# Reading a minibinder's interface with an AraC effector-binding domain

The target is an AraC effector-binding domain-containing protein from Pseudomonadota. Its site combines strands rich in aromatic residues, a partly hydrophobic helix face and loops bearing polar and charged side chains.

Target sequence: MNARRLAVLEHYGDPQTIGESVNRLINWAKAQTINVRPKPGEAFGFAYDDPQTTPAANFRFDLAITVPQQLKLEGEIIEKNLPAGRYAVAVHRGTRSNIGETVYGLYRDWLPQSNETLGDLPCIFCYYNFDHEVAETELITECWLLLK

The binder is an 82-residue helical miniprotein with this starting sequence: MSYSELDDYKVLEIEMTGSYLLQRGAGYEEEDRERFQRYVVSLVKEGKLDEALEVLDEYAKILSEDLKKYGKPAKRLREKFR

The predicted pose of the binder on its target:
Amino acid sequence: MNARRLAVLEHYGDPQTIGESVNRLINWAKAQTINVRPKPGEAFGFAYDDPQTTPAANFRFDLAITVPQQLKLEGEIIEKNLPAGRYAVAVHRGTRSNIGETVYGLYRDWLPQSNETLGDLPCIFCYYNFDHEVAETELITECWLLLK
Amino acid sequence: MSYSELDDYKVLEIEMTGSYLLQRGAGYEEEDRERFQRYVVSLVKEGKLDEALEVLDEYAKILSEDLKKYGKPAKRLREKFR
């Protein structure tokens, strides 16, 4: 995959504040003088922790959109880069409410049999489309693991 | 009145927030999560974007309370999102 520059807002902890975190990223994006609204495959989520074993206050999740190289990022909106390289990609079709099955399939079934070594990134969710855009089983989320 | 106007950014805000909540709330019953998803989508399709955000905030509050009290999603959501 090609390298990508991301504008990132880090959300720590309590789900109750997720709306505020997303709102801050979106308001930042709206305020830019160039159009940074993500196209298909340009919105991401990064899950650093296992939600089953991590207290709510400690759960880390990055909210991210792809941005041009020249755009200046400030304040809470930080830069992270997805490196060019090889990624294992699992396509999750349907509701995101059961995406954990796809993620665990990568870690538990695919990875042990693959002879691959993971790179230094968490599991990445690439939001290809959203529920209001498609009517049925056409909702697509990609789960990415960086490989060495 | 401006064209359309789904505020494209507000729709994105709703969808990113909703996606987090669905993933974080995976311990709720599938039927309840599907009702939540359908309700939010219906509000967006009707142009009721602020109402969709309010629904997301209520879901987030319920999930937060469950995580603090029980360590996991525990409440039934069905009656809220019928």

None of these binders has been made or assayed, so all structures and outcomes are computed predictions. Each design is compared with its parent sequence, the best so far, and substitutions always refer to the binder.

## 1. V11G

Is V11G predicted to weaken or strengthen the binder's grip?

Prediction: Neither; the grip is essentially unchanged. Binder V11, on helix 1, rests against target H132, which glycine only grazes. That small contact appears dispensable. The parent sequence stays.

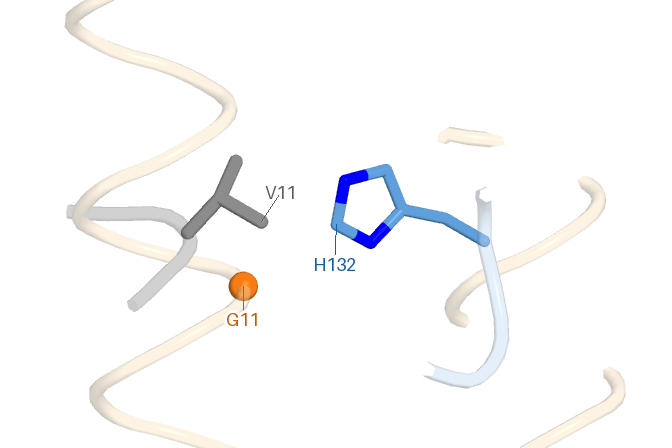
V11G beside target H132, with the old side chain gray, the new residue orange and the target blue. Dashes in these pictures mark polar contacts in a single prediction; the text goes by what most predictions agree on, which may be fewer bonds.

## 2. E15L

For modelled binding, is E15L an upgrade or a downgrade?

Prediction: A large downgrade, so it is dropped. Binder E15 lies against target F130 and hydrogen-bonds to H132 and the backbone of that loop, despite the nearby negative charge of target D131. The variant cannot be placed reliably. Leucine's side chain forms no hydrogen bonds, which may explain the loss.

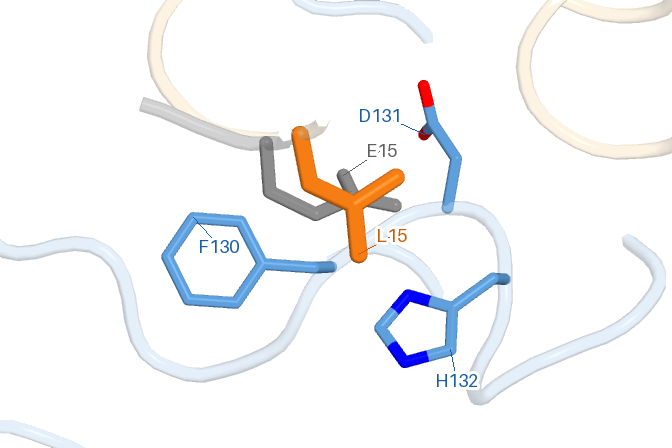
E15L overlaid on the parent's pose, with target F130, D131 and H132.

## 3. E15M/Q37P/A60Y

Does E15M/Q37P/A60Y show enhanced predicted affinity over the parent sequence?

Prediction: No, greatly diminished, and the parent stays. No dependable binding arrangement emerges. Methionine removes the carboxylate of binder E15, while proline cannot reproduce Q37's hydrogen bonds to target T95 and D131 and may distort helix 2. Tyrosine adds bulk where binder A60 meets target Q16. Any of these could contribute.

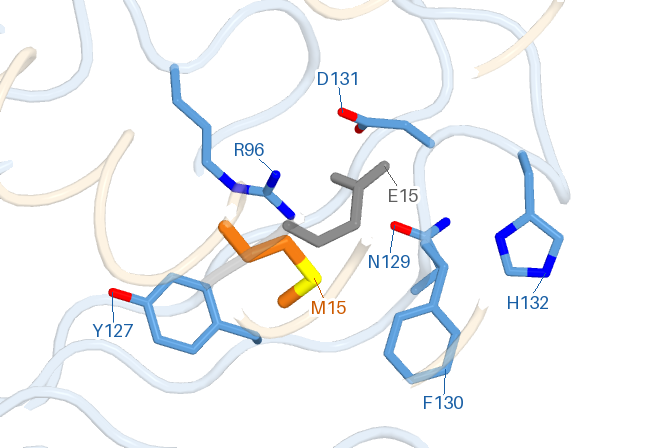
E15M near target R96, Y127, F130, D131 and H132.

## 4. Y9F/Y20W/L67H

Should we expect Y9F/Y20W/L67H to bind worse than the parent sequence?

Prediction: Yes, worse, so it is set aside. Binder F9 keeps tyrosine's packing but, lacking the hydroxyl, loses a hydrogen bond to the backbone of target R37. Binder W20 trades target H11 for F59, and binder H67 keeps target A56 but leaves P15. Their separate costs are unknown.

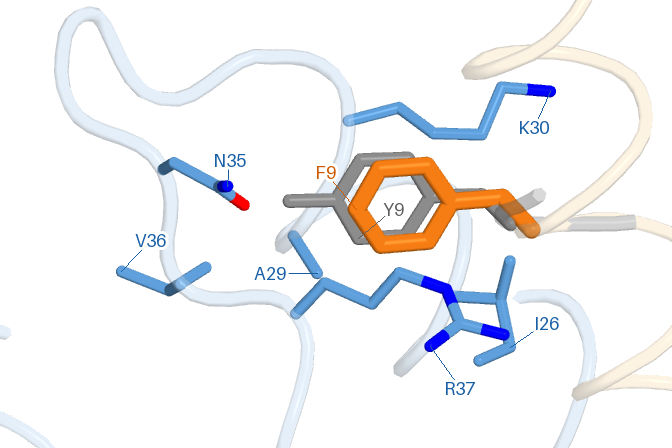
Y9F among target I26, A29, K30 and R37.

## 5. E79F

What is E79F expected to do to binding strength, if anything?

Prediction: Probably strengthen it, and E79F joins the parent sequence. Neither residue at this binder loop position keeps in touch with the target. Elsewhere, binder R24 gains a hydrogen bond to the backbone of target G13, and binder S64 gains one to target Q16. The effect seems indirect, and the contacts do not show how it arises.

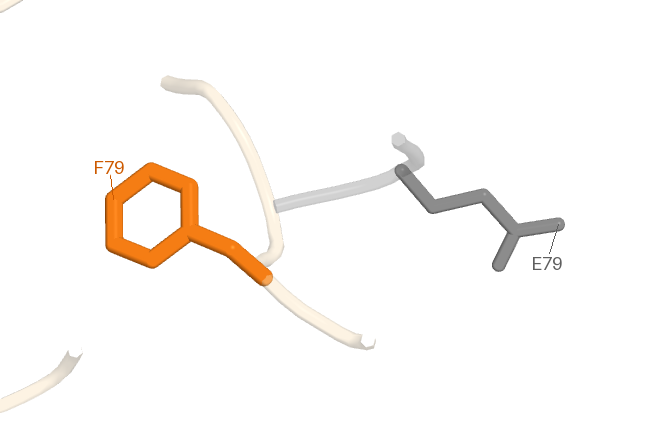
E79F with the earlier binder overlaid on the new pose and no target residue near enough to draw.

## 6. T17W/A26H/Q37K

In the model, would T17W/A26H/Q37K make binding worse or better?

Prediction: Much worse, and the parent stays. Binder W17 settles against target G19 and V22, and binder H26 reaches target G100 and Y104. At binder position 37, a hydrogen bond shifts from target D131 to the S97 backbone. Meanwhile, binder D8 leaves target R37 and binder E15 loses its bond to the target D131 backbone. The new contacts may come at the expense of more useful ones.

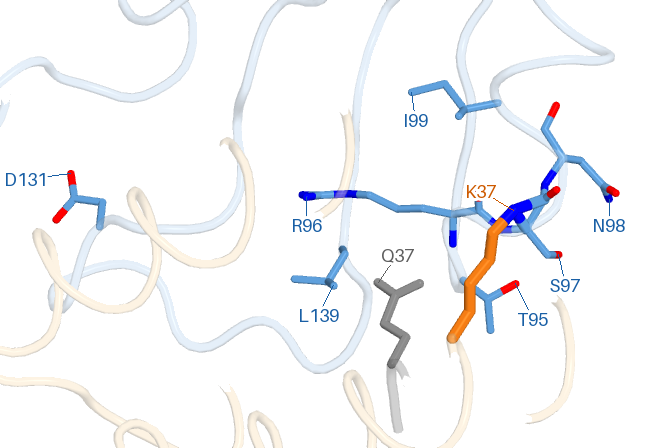
Q37K near target T95, S97 and D131.

## 7. K45R

Is K45R expected to loosen or tighten the binder's hold?

Prediction: Neither; it holds about the same, and K45 remains. On binder helix 2, lysine leans on target H132, whereas arginine hydrogen-bonds to the backbone of target D131 and V134. This looks like an even exchange between long, positive side chains.

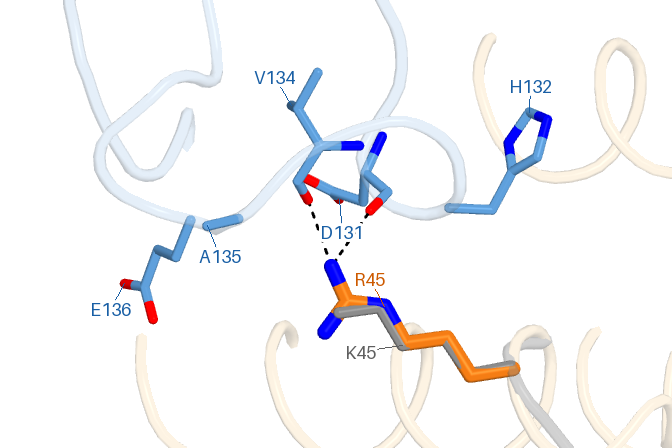
K45R beside target D131, H132 and V134.

## 8. G18L/Q23F/K75R

For predicted binding, is G18L/Q23F/K75R an upgrade or a downgrade?

Prediction: An upgrade, and all three substitutions carry forward. Binder Q23 touches target I99 and F125. Phenylalanine keeps these and adds target A47, P51, F59 and F61, a nonpolar pocket well suited to an aromatic ring. Binder L18 only brushes target D131, and binder R75 makes no lasting contact. Filling the pocket is the likeliest explanation, though Q23F is not tested alone.

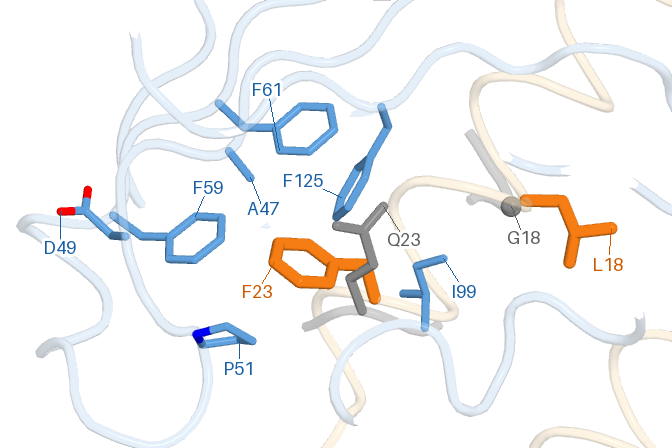
Q23F and G18L with target A47, P51, F59, F61, I99 and F125.

## 9. A60V

Does A60V enhance computed affinity over the parent sequence?

Prediction: No, it diminishes it, so alanine stays. On binder helix 3, A60 skims target P15, Q16 and I18, while valine presses on Q16. Binder K68 gains a hydrogen bond to target Q16 as binder S64 loses one, and binder L21 parts from target I18. The extra bulk may nudge these neighbours out of place.

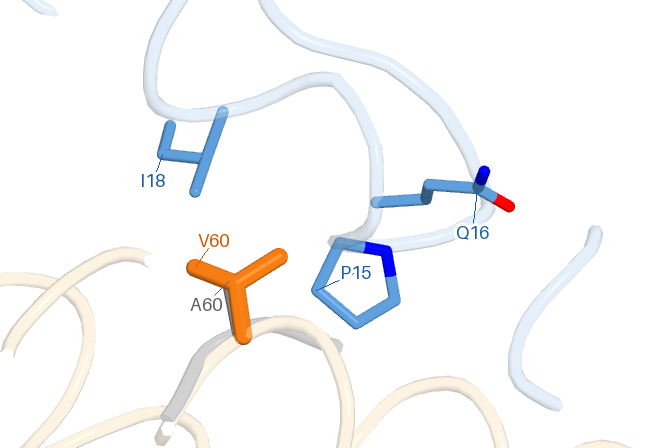
A60V facing target P15, Q16 and I18.

## 10. E15L/F23Q/R24Q

Is E15L/F23Q/R24Q predicted to bind worse than the parent sequence?

Prediction: Yes, far worse, and it is discarded. Its placement is uncertain, so only the old contacts offer clues. The substitutions remove the carboxylate bonded to target H132, the ring filling the aromatic pocket and the arginine bonded to the backbone of target G13 and A56. The damage may be shared among them.

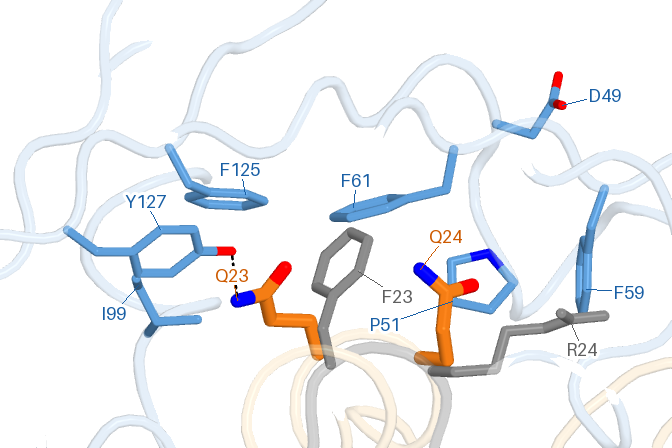
F23Q and R24Q with target P51, F59, F61, I99 and F125.

## 11. L6V/Y9F/L12K

What should we expect L6V/Y9F/L12K to do to binding strength?

Prediction: Probably weaken it greatly, so the parent stays. No reliable complex emerges. Binder L6 hardly reaches target K30, but binder Y9 and L12 both cover target I26 and V36. Y9F removes the hydroxyl that can bond to the target I34 backbone, and L12K puts a charge on a nonpolar patch. That charge is a plausible cause, though not isolated.

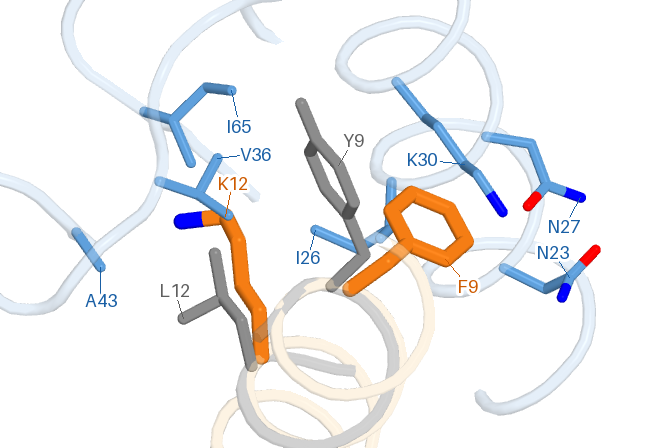
Y9F and L12K overlaid on the parent's pose, with target I26, K30, V36 and I65.

## 12. E15M

Would E15M alone make modelled binding worse or better?

Prediction: Worse, and E15 is retained. Methionine fits against target F130, D131 and H132 and removes the like-charge pairing with D131, but the hydrogen bond to H132 disappears. Binder M16 also loses target L63. Glutamate's polar bond seems worth more than relief from the repulsion.

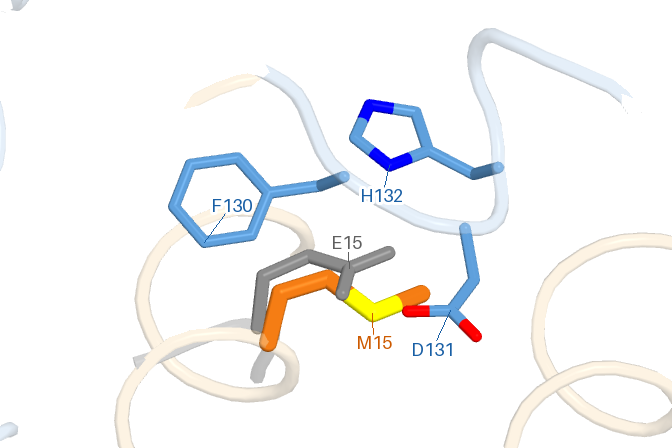
E15M beside target F130, D131 and H132.

## 13. E13P/E15K/F23M

Does E13P/E15K/F23M weaken or strengthen the predicted grip?

Prediction: It weakens it sharply, and the parent stays. The modelled position is too uncertain to show new contacts. Proline may kink helix 1 and cannot keep binder E13's hydrogen bond to target N23. Lysine reverses the charge beside target H132, and methionine replaces the pocket's rigid ring with a flexible chain. These effects cannot be separated.

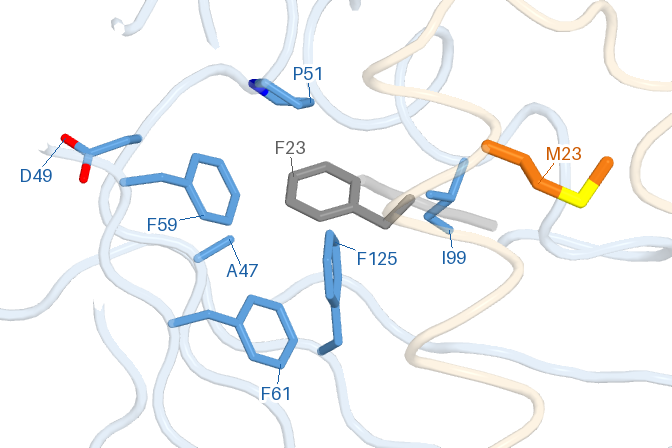
F23M overlaid on the parent's pose, with target F59, F61, I99 and F125.

## 14. E13L/E15Q/Q37Y

Is E13L/E15Q/Q37Y an upgrade or a downgrade in computed binding?

Prediction: A large downgrade, and it is not kept. Binder L13 still touches target V22 and N23 but loses the hydrogen bond to N23. Binder Q15, though shaped like glutamate, loses the bond to target H132. Binder Y37 bonds to target D131 but no longer to T95. Binder S19 also loses its bond to target R96, and new bonds from binder E34 to target T95 and S97 apparently cannot compensate.

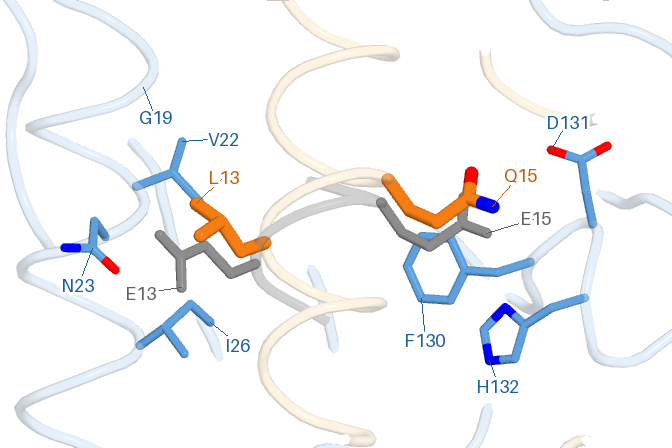
E13L and E15Q with target V22, N23, I26, F130 and H132.

## 15. F23H/R24F/E30R

Is affinity predicted to rise with F23H/R24F/E30R?

Prediction: No, it falls, and the parent stays. Binder H23 hydrogen-bonds to target Y127 but retains only F61 and F125 from the pocket. Binder F24 lies against target P15, I18, F59 and F61, giving up arginine's backbone bonds. Binder R30 turns repulsion from target E101 into a salt bridge but leaves N98. A less completely filled pocket and lost hydrogen bonds may outweigh the gains.

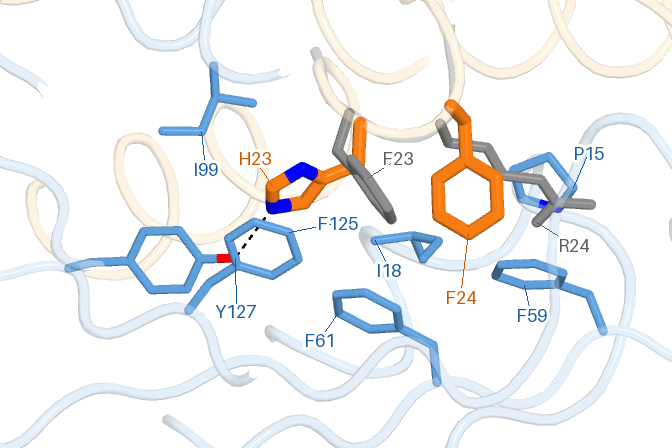
F23H and R24F with target P15, I18, F59, F61, F125 and Y127.

## 16. E34H

Is E34H expected to bind worse than the parent sequence?

Prediction: No, about the same, so E34 stays. On binder helix 2, histidine keeps the contact with target T95 and adds a hydrogen bond to target E136. Elsewhere, binder Y20 gains target H11 while binder M16 loses target L63. These shifts may roughly cancel.

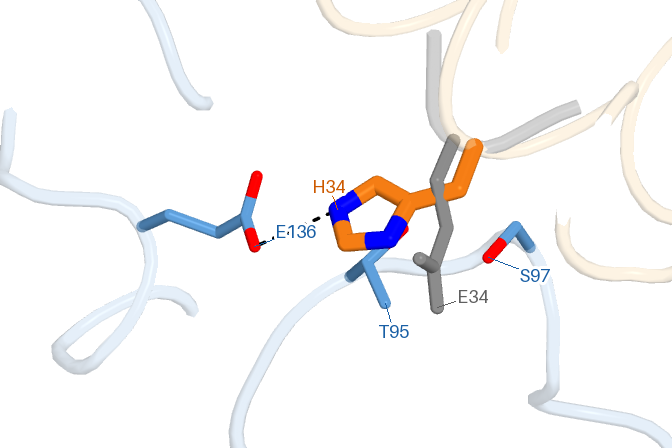
E34H near target T95, S97 and E136.

## Which design comes out best?

The best design carries G18L/Q23F/K75R/E79F and is predicted to bind far better than the starting sequence, with a confidently modelled interface.

Final sequence: MSYSELDDYKVLEIEMTLSYLLFRGAGYEEEDRERFQRYVVSLVKEGKLDEALEVLDEYAKILSEDLKKYGKPARRLRFKFR

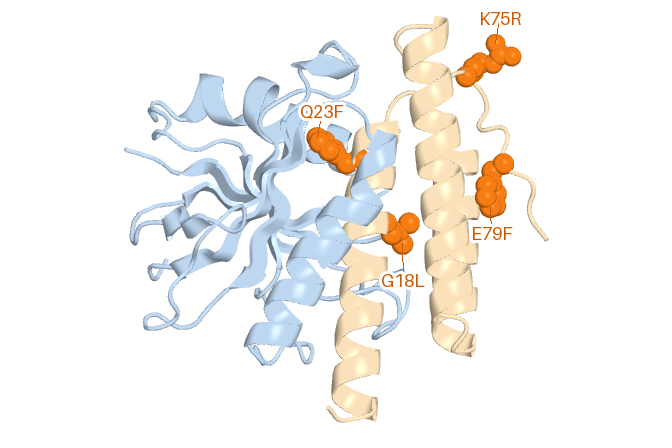
The final complex, with the target pale blue, the binder pale orange and the substituted side chains as orange spheres.

## What does this target want from a binder?

The predictions favor an interface built around binder helix 1. They favor phenylalanine at position 23, in the pocket lined by target F59, F61, I99 and F125, although that evidence comes from combined substitutions. The clearest preference is for glutamate at binder position 15, bonded to target H132: every design with leucine, methionine, lysine or glutamine there fares worse.

Combined substitutions also suggest keeping binder Y9 and L12 over target I26 and V36, binder Y20 against target P15 and F61, and the hydrogen-bonding side chains of binder E13, R24 and Q37. Binder position 60 does better with small alanine than with valine, and position 79 favors phenylalanine over glutamate for unclear reasons. Positions 11, 34 and 45 tolerate the substitutions tried.

The predictions argue against trading established hydrogen bonds for extra packing and, more tentatively, against proline within the interface helices or charge on the nonpolar patch.